Mutations in a nanobody designed against a Carnobacterium LURP-one-related/scramblase family protein

Target sequence: MSIGDKVHIYDHNEEEILSIEEKKIGFSPKYNIYQKGEKIAAVKQIKNLVAPDYEIEKVNWKIKGDVEEEDYEIKAGFNEIASFKKKWFSYGDSYVLDIKEEKDALLTLGIVIAIWGLQLD

Starting nanobody (VHH) sequence: QVQLQESGGGLVQAGGSLRLSCAASEHISNVIAMGWFRQAPGKEREFVAAISGSGGSTYYADSVKGRFTISRDNAKRTQYLQMSSLKPEDTAVYYCAALGADIGRNRIGLNYYWGQGTQVTVSS

Folding the sequences together gives this model.
């Protein structure tokens, strides 16, 4: 089951700043990430014997850590781009995405949303 | 701080209709999606329906397609689930949910907001 074709993110002026769209090609769903109509990345799931893995296309970033436990990071080589983890102090289903450089924040958000979509497929 | 409150649940005969409402106590920043989940006794909570934050896209579980309709009134911070052709299998506690993003410079918070649930009982 897919949770729909598109997710849209808006800034405080209600202008769209990001969209994430599922694209099904055969048996391997992929999520494309768009900024102002331009595809800036995509995420797909790679199946293996131990656990699902995730590949990010169009940028050379890698997902490291435990996606299934909602505790992972995104890296470019040895450099940390961002981390994603559950926020225990909020007493709910809250998550924190810490990003090293402001320019990477929206793409990182798109990748996290794409991973969630892939987990629901 | 944000609270979701469901209303409109109750007892209805099979084949009947109900309309659930969900109101947010205050504005939720950058709503990614809103939706409904349900949980029957002894079962896991399951997805029912969702509507995008923009209101342009709707999504349904296969078990409710064609019978349930989700909608949103942006001006009133309210979403609705119109349930028709109800079956005993639809009996559950229905939970309203919303997913919002607080976008900062180097930190993004992703928050699910949940209602307390409203009971829907469909008698045969």
């Amino acid at each position: 089951m897919s949770i729909g074709d598109k997710v849209h993110i808006y800034d405080h002026n209600e202008e769209e700043i990001l969209s994430i769209e599922e694209k099904k090609i055969g048996f391997s769903p992929k999520y494309n990430i768009y900024q102002k109509g331009e595809k800036i990345a995509a995420v797909k799931q790679i199946k293996n014997l131990v656990a699902p893995d995730y590949e990010i296309e169009k940028v050379n970033w890698k997902i490291k850590g435990d996606v299934e436990e909602e505790d992972y990071e995104i890296k470019a080589g040895f450099n940390e781009i961002a981390s994603f983890k559950k926020k225990w102090f909020s007493y709910g289903d809250s998550y924190v995405l810490d990003i090293k450089e402001e320019k990477d924040a929206l793409l990182t958000l798109g990748i996290v949303i794409a991973i969630w979509g892939l987990q629901l497929d | 701080q944000v609270q979701l409150q469901e209303s409109g649940g109750g007892l209805v005969q099979a084949g009947g209709s109900l309309r659930l409402s969900c109101a947010a106590s205050e504005h939720i920043s950058n709503v990614i999606a809103m939706g409904w989940f349900r949980q029957a006794p002894g079962k896991e909570r399951e997805f029912v329906a969702a509507i995008s934050g923009s209101g342009g896209s709707t999504y349904y579980a296969d078990s409710v397609k064609g019978r349930f309709t989700i909608s949103r009134d942006n001006a009133k911070r309210t979403q609705y689930l119109q349930m028709s052709s109800l079956k005993p299998e639809d009996t559950a506690v229905y939970y309203c949910a919303a997913l919002g993003a607080d976008i900062g410079r180097n930190r993004i918070g992703l928050n699910y907001y949940w209602g307390q649930g409203t009971q829907v009982t469909v008698s045969s």

Residues are numbered sequentially along each chain, not by an antibody numbering scheme. All structures and outcomes were computed rather than measured, with changes in binding reflecting how favorably each modelled interface was rated.

The site comprised a target strand from Asp93 to Ile99 and a neighboring helical surface bearing Leu109 and Trp116. The nanobody's CDR3 loop ran along the strand, forming backbone hydrogen bonds through Asn106, Ile108, Leu110 and Tyr112. Binder Arg105 and Arg107 formed salt bridges with target Glu102 and Asp98, respectively. From CDR1, Asn30 hydrogen-bonded to the backbone of target Tyr10, and Ile32 lay against target Ile113. Each candidate carried mutations in the binder and was compared with the parent sequence, meaning the best design up to that point.

Candidate 1. Gly109 was mutated to Phe, and predicted affinity rose. Glycine, which has no side chain, had only grazed target Tyr95, whereas the phenyl ring packed against target Val96. Covering this nonpolar patch on the strand probably accounted for the gain. Elsewhere, binder Ile32 gained contact with target Val7, and binder Tyr112 stopped packing on target Asp93. This candidate became the parent sequence.

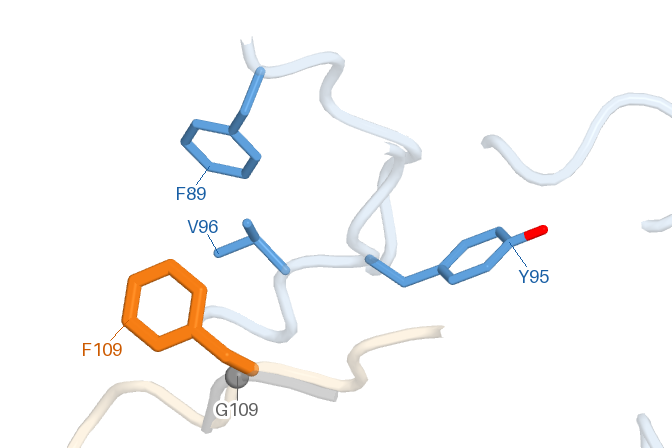
Gly109 to Phe near target Phe89, Tyr95 and Val96, with the old side chain in gray, the new one in orange and target residues in blue. Here and below, any dashes link polar atoms that lie close in one sampled model; the description keeps to bonds found in a majority of the models.

Candidate 2. Ser29 to Tyr left predicted affinity about the same. The CDR1 serine had no consistent target contact, and even the much larger tyrosine only brushed target Tyr10, suggesting a position at the margin of the interface. A new hydrogen bond from binder Tyr59 to the backbone of target Asp5 brought no evident benefit. The parent sequence was kept.

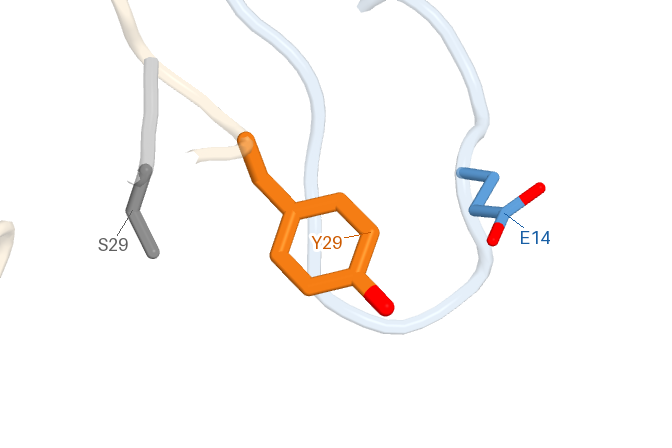
Ser29 to Tyr, shown with target Glu14.

Candidate 3. With Arg107 mutated to Asp, the design ranked worse. Arginine had lain against target Val96 and paired with the negative charge of target Asp98. The mutant could not be placed reliably on the target, so its contacts were unknown. Aspartate would probably lose the packing and turn an attraction into a repulsion. Arg107 was retained.

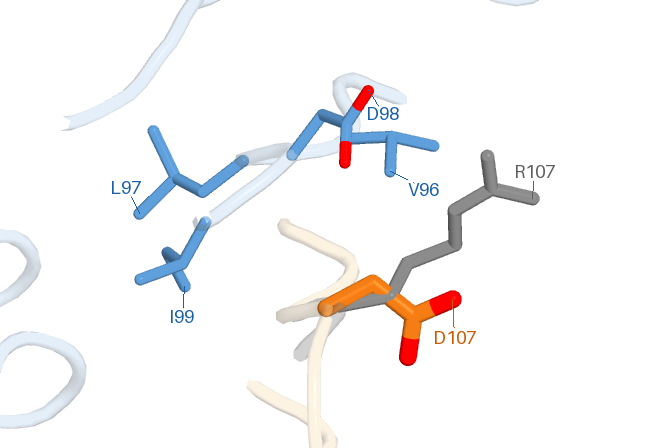
Arg107 to Asp beside target Val96, Leu97, Asp98 and Ile99.

Candidate 4. Ile32 to Leu, Ala101 to Val and Asn106 to Leu together raised predicted affinity. Ile32 had packed on target Val7 and Ile113, while Leu32 touched Ile113 and Trp116. Binder Val101 reached target Leu109, where alanine had made no stable contact. Leu106 kept the main-chain hydrogen bond to target Ile99, but exchanged asparagine's side-chain bonds to the backbone of target Ile99 and Lys100 for packing against target Glu101 and Glu102. Greater nonpolar burial was a plausible cause, although no single mutation could be credited. All three were carried forward.

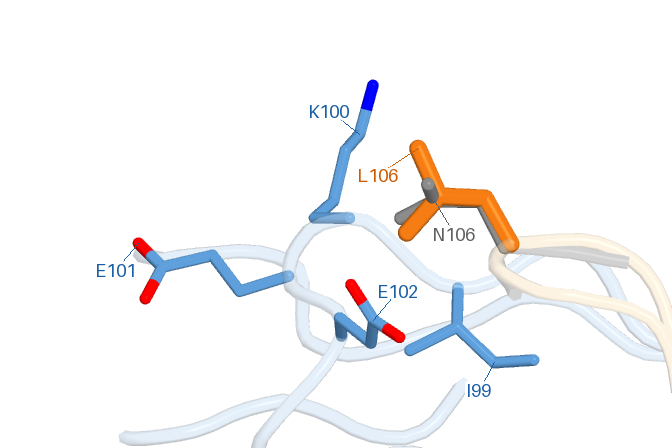
Asn106 to Leu beside target Ile99, Lys100, Glu101 and Glu102.

Candidate 5. Ala33 to Gly made no appreciable difference to predicted affinity. Alanine had been in marginal contact with target Ile3, and glycine was similarly marginal against target Met1 and Ser2. The lost methyl group apparently contributed little, and the parent sequence stood.

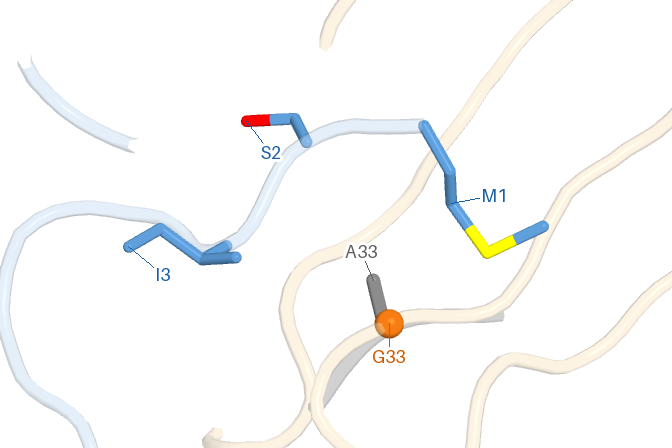
Ala33 to Gly near target Met1, Ser2 and Ile3.

Candidate 6. Leu110 was mutated to Asp, and predicted affinity fell sharply. Leucine had packed against target Tyr95 while bonding to its backbone. No reliable binding mode emerged for the mutant. The likely cause was the cost of putting a short, charged side chain into nonpolar surroundings, where it would shed water with little compensation. The mutation was discarded.

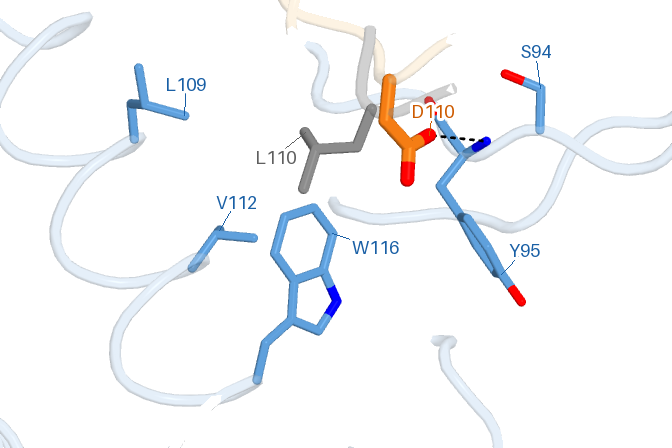
Leu110 to Asp among target Ser94, Tyr95, Leu109, Val112 and Trp116.

Candidate 7. Leu110 to Arg ranked worse than the parent sequence. Arginine preserved leucine's backbone bond and packing with target Tyr95, touched target Trp116 and formed a salt bridge with target Glu70. However, binder Leu32, Leu99 and Val101 lost their packing on target Ile113, Trp116 and Leu109, respectively, and binder Arg107 came close to the like charge of target Lys87. The long aliphatic stem may have made arginine more tolerable than aspartate, but accommodating it seemed to cost more than the salt bridge returned. Leu110 stayed.

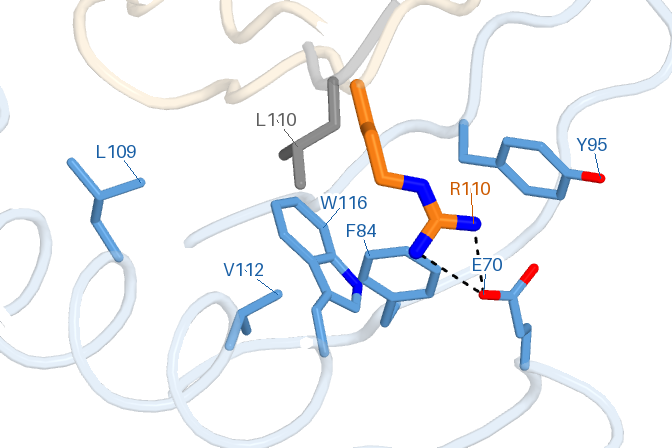
Leu110 to Arg with target Glu70, Phe84, Tyr95 and Trp116.

Candidate 8. Ala33 to Gly, Tyr59 to Arg and Arg105 to Ser were combined, and predicted affinity was essentially unchanged. Position 33 remained peripheral. In CDR2, Tyr59 had rested on target Ser2 and Gly4, whereas Arg59 packed on target Leu120, bonded to its backbone and formed a salt bridge with target Asp121. Ser105 still touched target Glu102, with a hydrogen bond replacing the salt bridge. Binder Ser52 and Ser54 gained hydrogen bonds to target Asp5, and binder Leu110 shifted its packing from target Tyr95 to Phe84. Gains and losses may have cancelled, and none of the mutations was adopted.

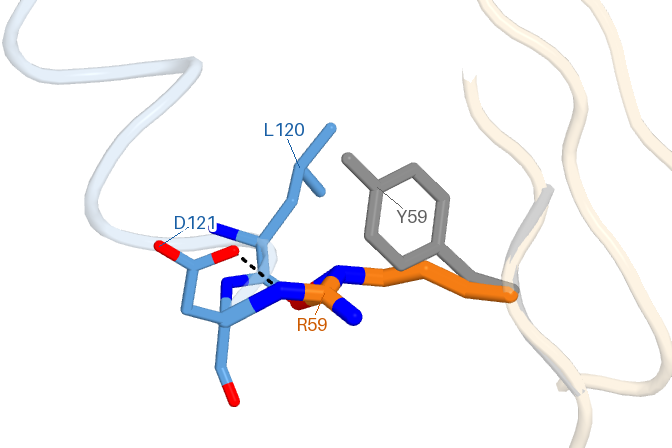
Tyr59 to Arg near target Leu120 and Asp121, with the old binder superimposed on the new pose.

Candidate 9. Leu32 to Ile, Arg107 to Lys and Ile108 to Leu gave a much lower predicted affinity. All were chemically conservative, yet the complex could no longer be modelled with confidence. In the parent sequence, Leu32 had touched target Ile113 and Trp116, Arg107 had engaged target Val96 and Asp98, and Ile108 had nestled among target Leu97, Ile99, Ala105 and Leu109. Because Ile32 had been tolerated earlier, the CDR3 mutations were the likelier cause, though their effects could not be separated. Lysine is shorter than arginine and leucine branches differently from isoleucine, so shape may have mattered. The parent sequence was kept.

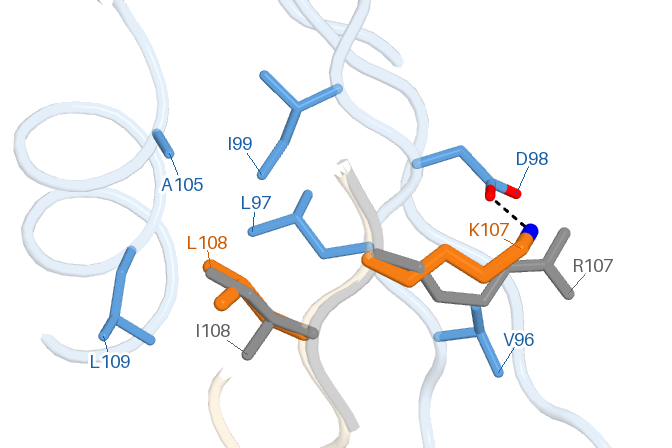
Ile108 to Leu and Arg107 to Lys with target Val96, Leu97, Asp98, Ile99, Ala105 and Leu109.

Candidate 10. Asn30 to His lowered predicted affinity. Both residues hydrogen-bonded to the backbone of target Tyr10, but histidine packed on Tyr10, whereas asparagine had packed on target Ile9. Binder Leu32 gained contact with target Val7, and binder Tyr59 lost target Ser2. These small shifts did not clearly explain the decline. Asn30 was retained.

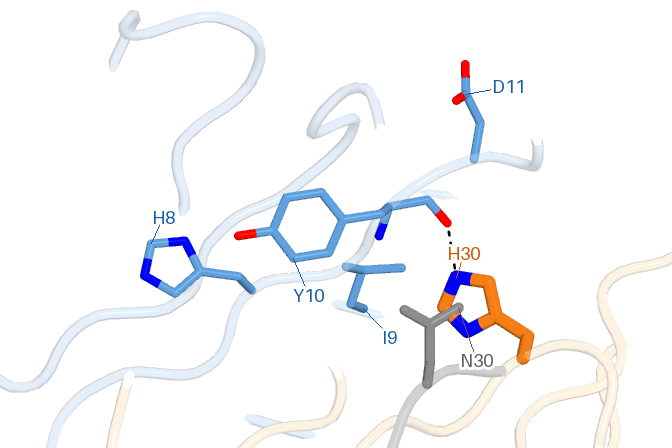
Asn30 to His beside target His8, Ile9, Tyr10 and Asp11.

Candidate 11. The combination of Ser52 to Thr, Gly53 to Asp and Leu106 to Phe ranked about level with the parent sequence. Ser52 had only skimmed target Ile3 and Gly4, while Thr52 packed against and hydrogen-bonded to target Asp5. Position 53 made no lasting contact in either form. Phe106 kept leucine's interactions and added target Lys100, and binder Ala33 reached target Trp116. Possibly offsetting these additions, binder Tyr59 left target Ser2 and Gly4, and binder Arg107 approached target Lys87. The mutations were not carried forward.

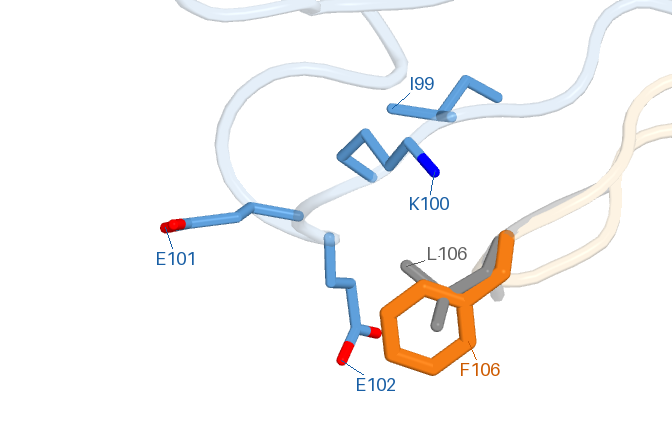
Leu106 to Phe beside target Ile99, Lys100, Glu101 and Glu102.

Candidate 12. With Ala33 to Gly, Leu99 to Phe and Leu106 to Asn, predicted affinity held steady. Gly33 lost alanine's faint contact, and Phe99 kept leucine's packing on target Trp116 while adding target Tyr95. Asn106 gave up packing on target Glu101 but restored the side-chain bonds to the backbone of target Ile99 and Lys100. Position 106 thus appeared to accept polar or nonpolar residues, although the accompanying mutations could have masked an effect. The parent sequence remained in place.

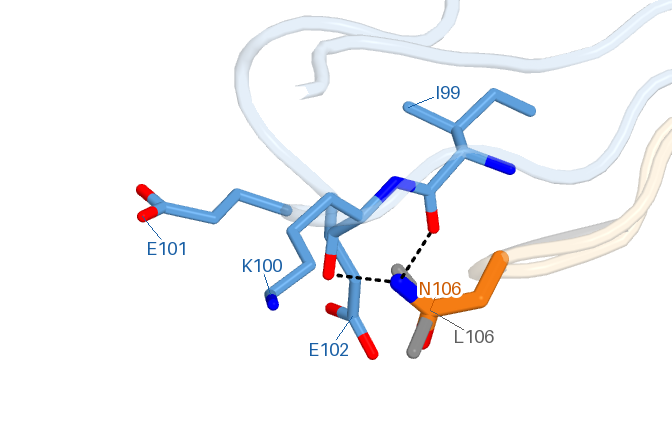
Leu106 to Asn with target Ile99, Lys100, Glu101 and Glu102.

Candidate 13. Leu32 was mutated to Thr, and predicted affinity was lower. Leucine had spanned target Ile113 and Trp116, but the smaller, more polar threonine packed only on target Val7. Binder Tyr59 and Tyr112 also lost their packing on target Ser2 and Tyr95, respectively. This hydrophobic patch seemed to need a larger nonpolar side chain, and Leu32 was kept.

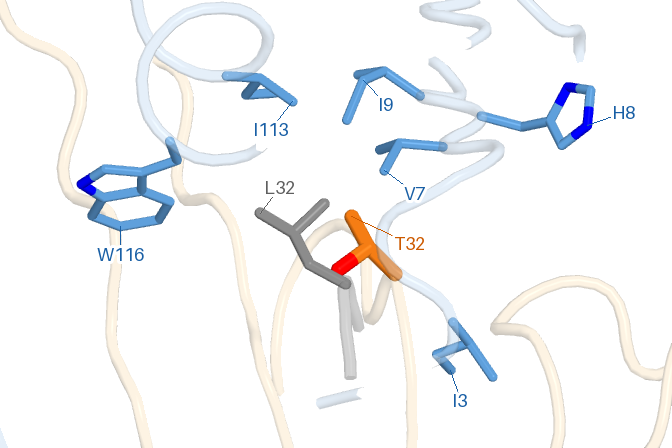
Leu32 to Thr near target Val7, Ile113 and Trp116.

Candidate 14. Leu99 to Lys ranked better. Like leucine, lysine packed on target Trp116, but it also hydrogen-bonded to the backbone of target Trp116 and Gln119. Its methylene chain probably preserved the nonpolar contact while its amino group satisfied carbonyl oxygens near the end of the helix. Binder Gln3, Leu32 and Phe37 gained contacts with target Tyr91, Gly117 and Asp121, respectively. Binder Val101 lost target Leu109, and binder Tyr59 moved off target Ser2 and Gly4. This candidate became the parent sequence.

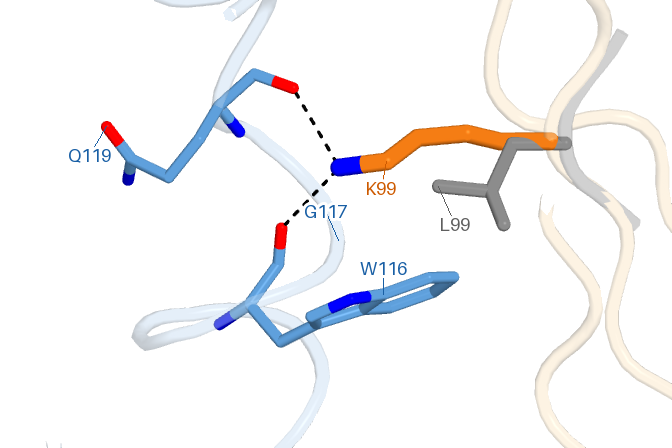
Leu99 to Lys beside target Trp116, Gly117 and Gln119.

Candidate 15. When Tyr59 to Leu, Arg107 to Glu and Tyr113 to Phe were introduced together, predicted affinity fell. Tyr59 had packed on target Met1 and Ile3 and bonded to the backbone of target Gly4, while Leu59 retained only Met1. Glu107 lost arginine's packing on target Val96 and placed a negative charge beside target Asp98. Phe113 lost tyrosine's slight contact with target Tyr91. Charge repulsion was consistent with candidate 3, but the other mutations may also have contributed. None was retained.

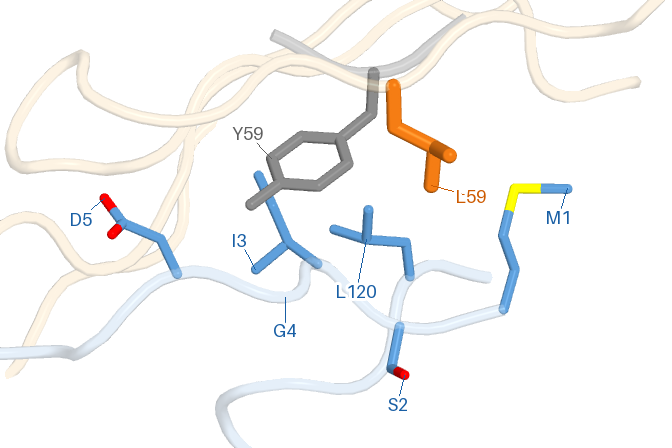
Tyr59 to Leu near target Met1, Ile3, Gly4 and Leu120.

The best design overall was candidate 14, which carried Ile32 to Leu, Leu99 to Lys, Ala101 to Val, Asn106 to Leu and Gly109 to Phe. Its predicted affinity was far higher than that of the starting nanobody, and its interface was modelled with confidence.

Final sequence: QVQLQESGGGLVQAGGSLRLSCAASEHISNVLAMGWFRQAPGKEREFVAAISGSGGSTYYADSVKGRFTISRDNAKRTQYLQMSSLKPEDTAVYYCAAKGVDIGRLRIFLNYYWGQGTQVTVSS

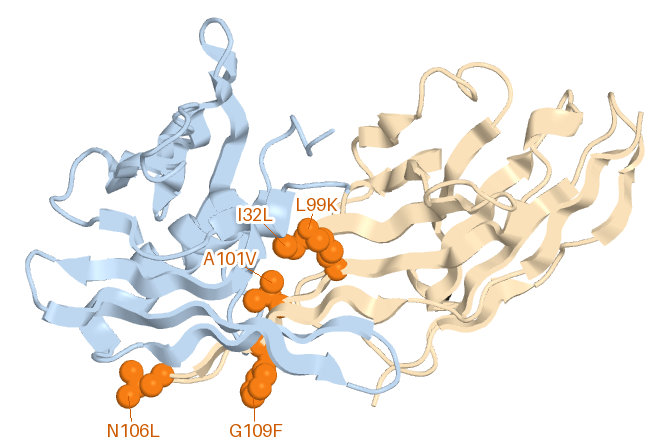
The final complex, with the target in pale blue, the binder in pale orange and side chains that differ from the start as orange spheres.

For this target, the predictions favored a CDR3 whose backbone paired with the Asp93 to Ile99 strand, with binder positions 107 to 110 at the core. They favored Arg107 opposite target Asp98, Ile108 against target Leu97, Ile99 and Leu109, Phe109 over target Val96, and Leu110 among target Phe84, Tyr95, Val112 and Trp116. Around this core, they preferred Asn30, a sizeable aliphatic residue at binder position 32, and Lys99, which combined packing on target Trp116 with hydrogen bonds to the target backbone. Binder positions 29, 33 and 106 appeared tolerant. The predictions argued against acidic residues at binder position 107, either charge at 110, threonine at 32 and histidine at 30, and against assuming that conservative substitutions in the core would be harmless.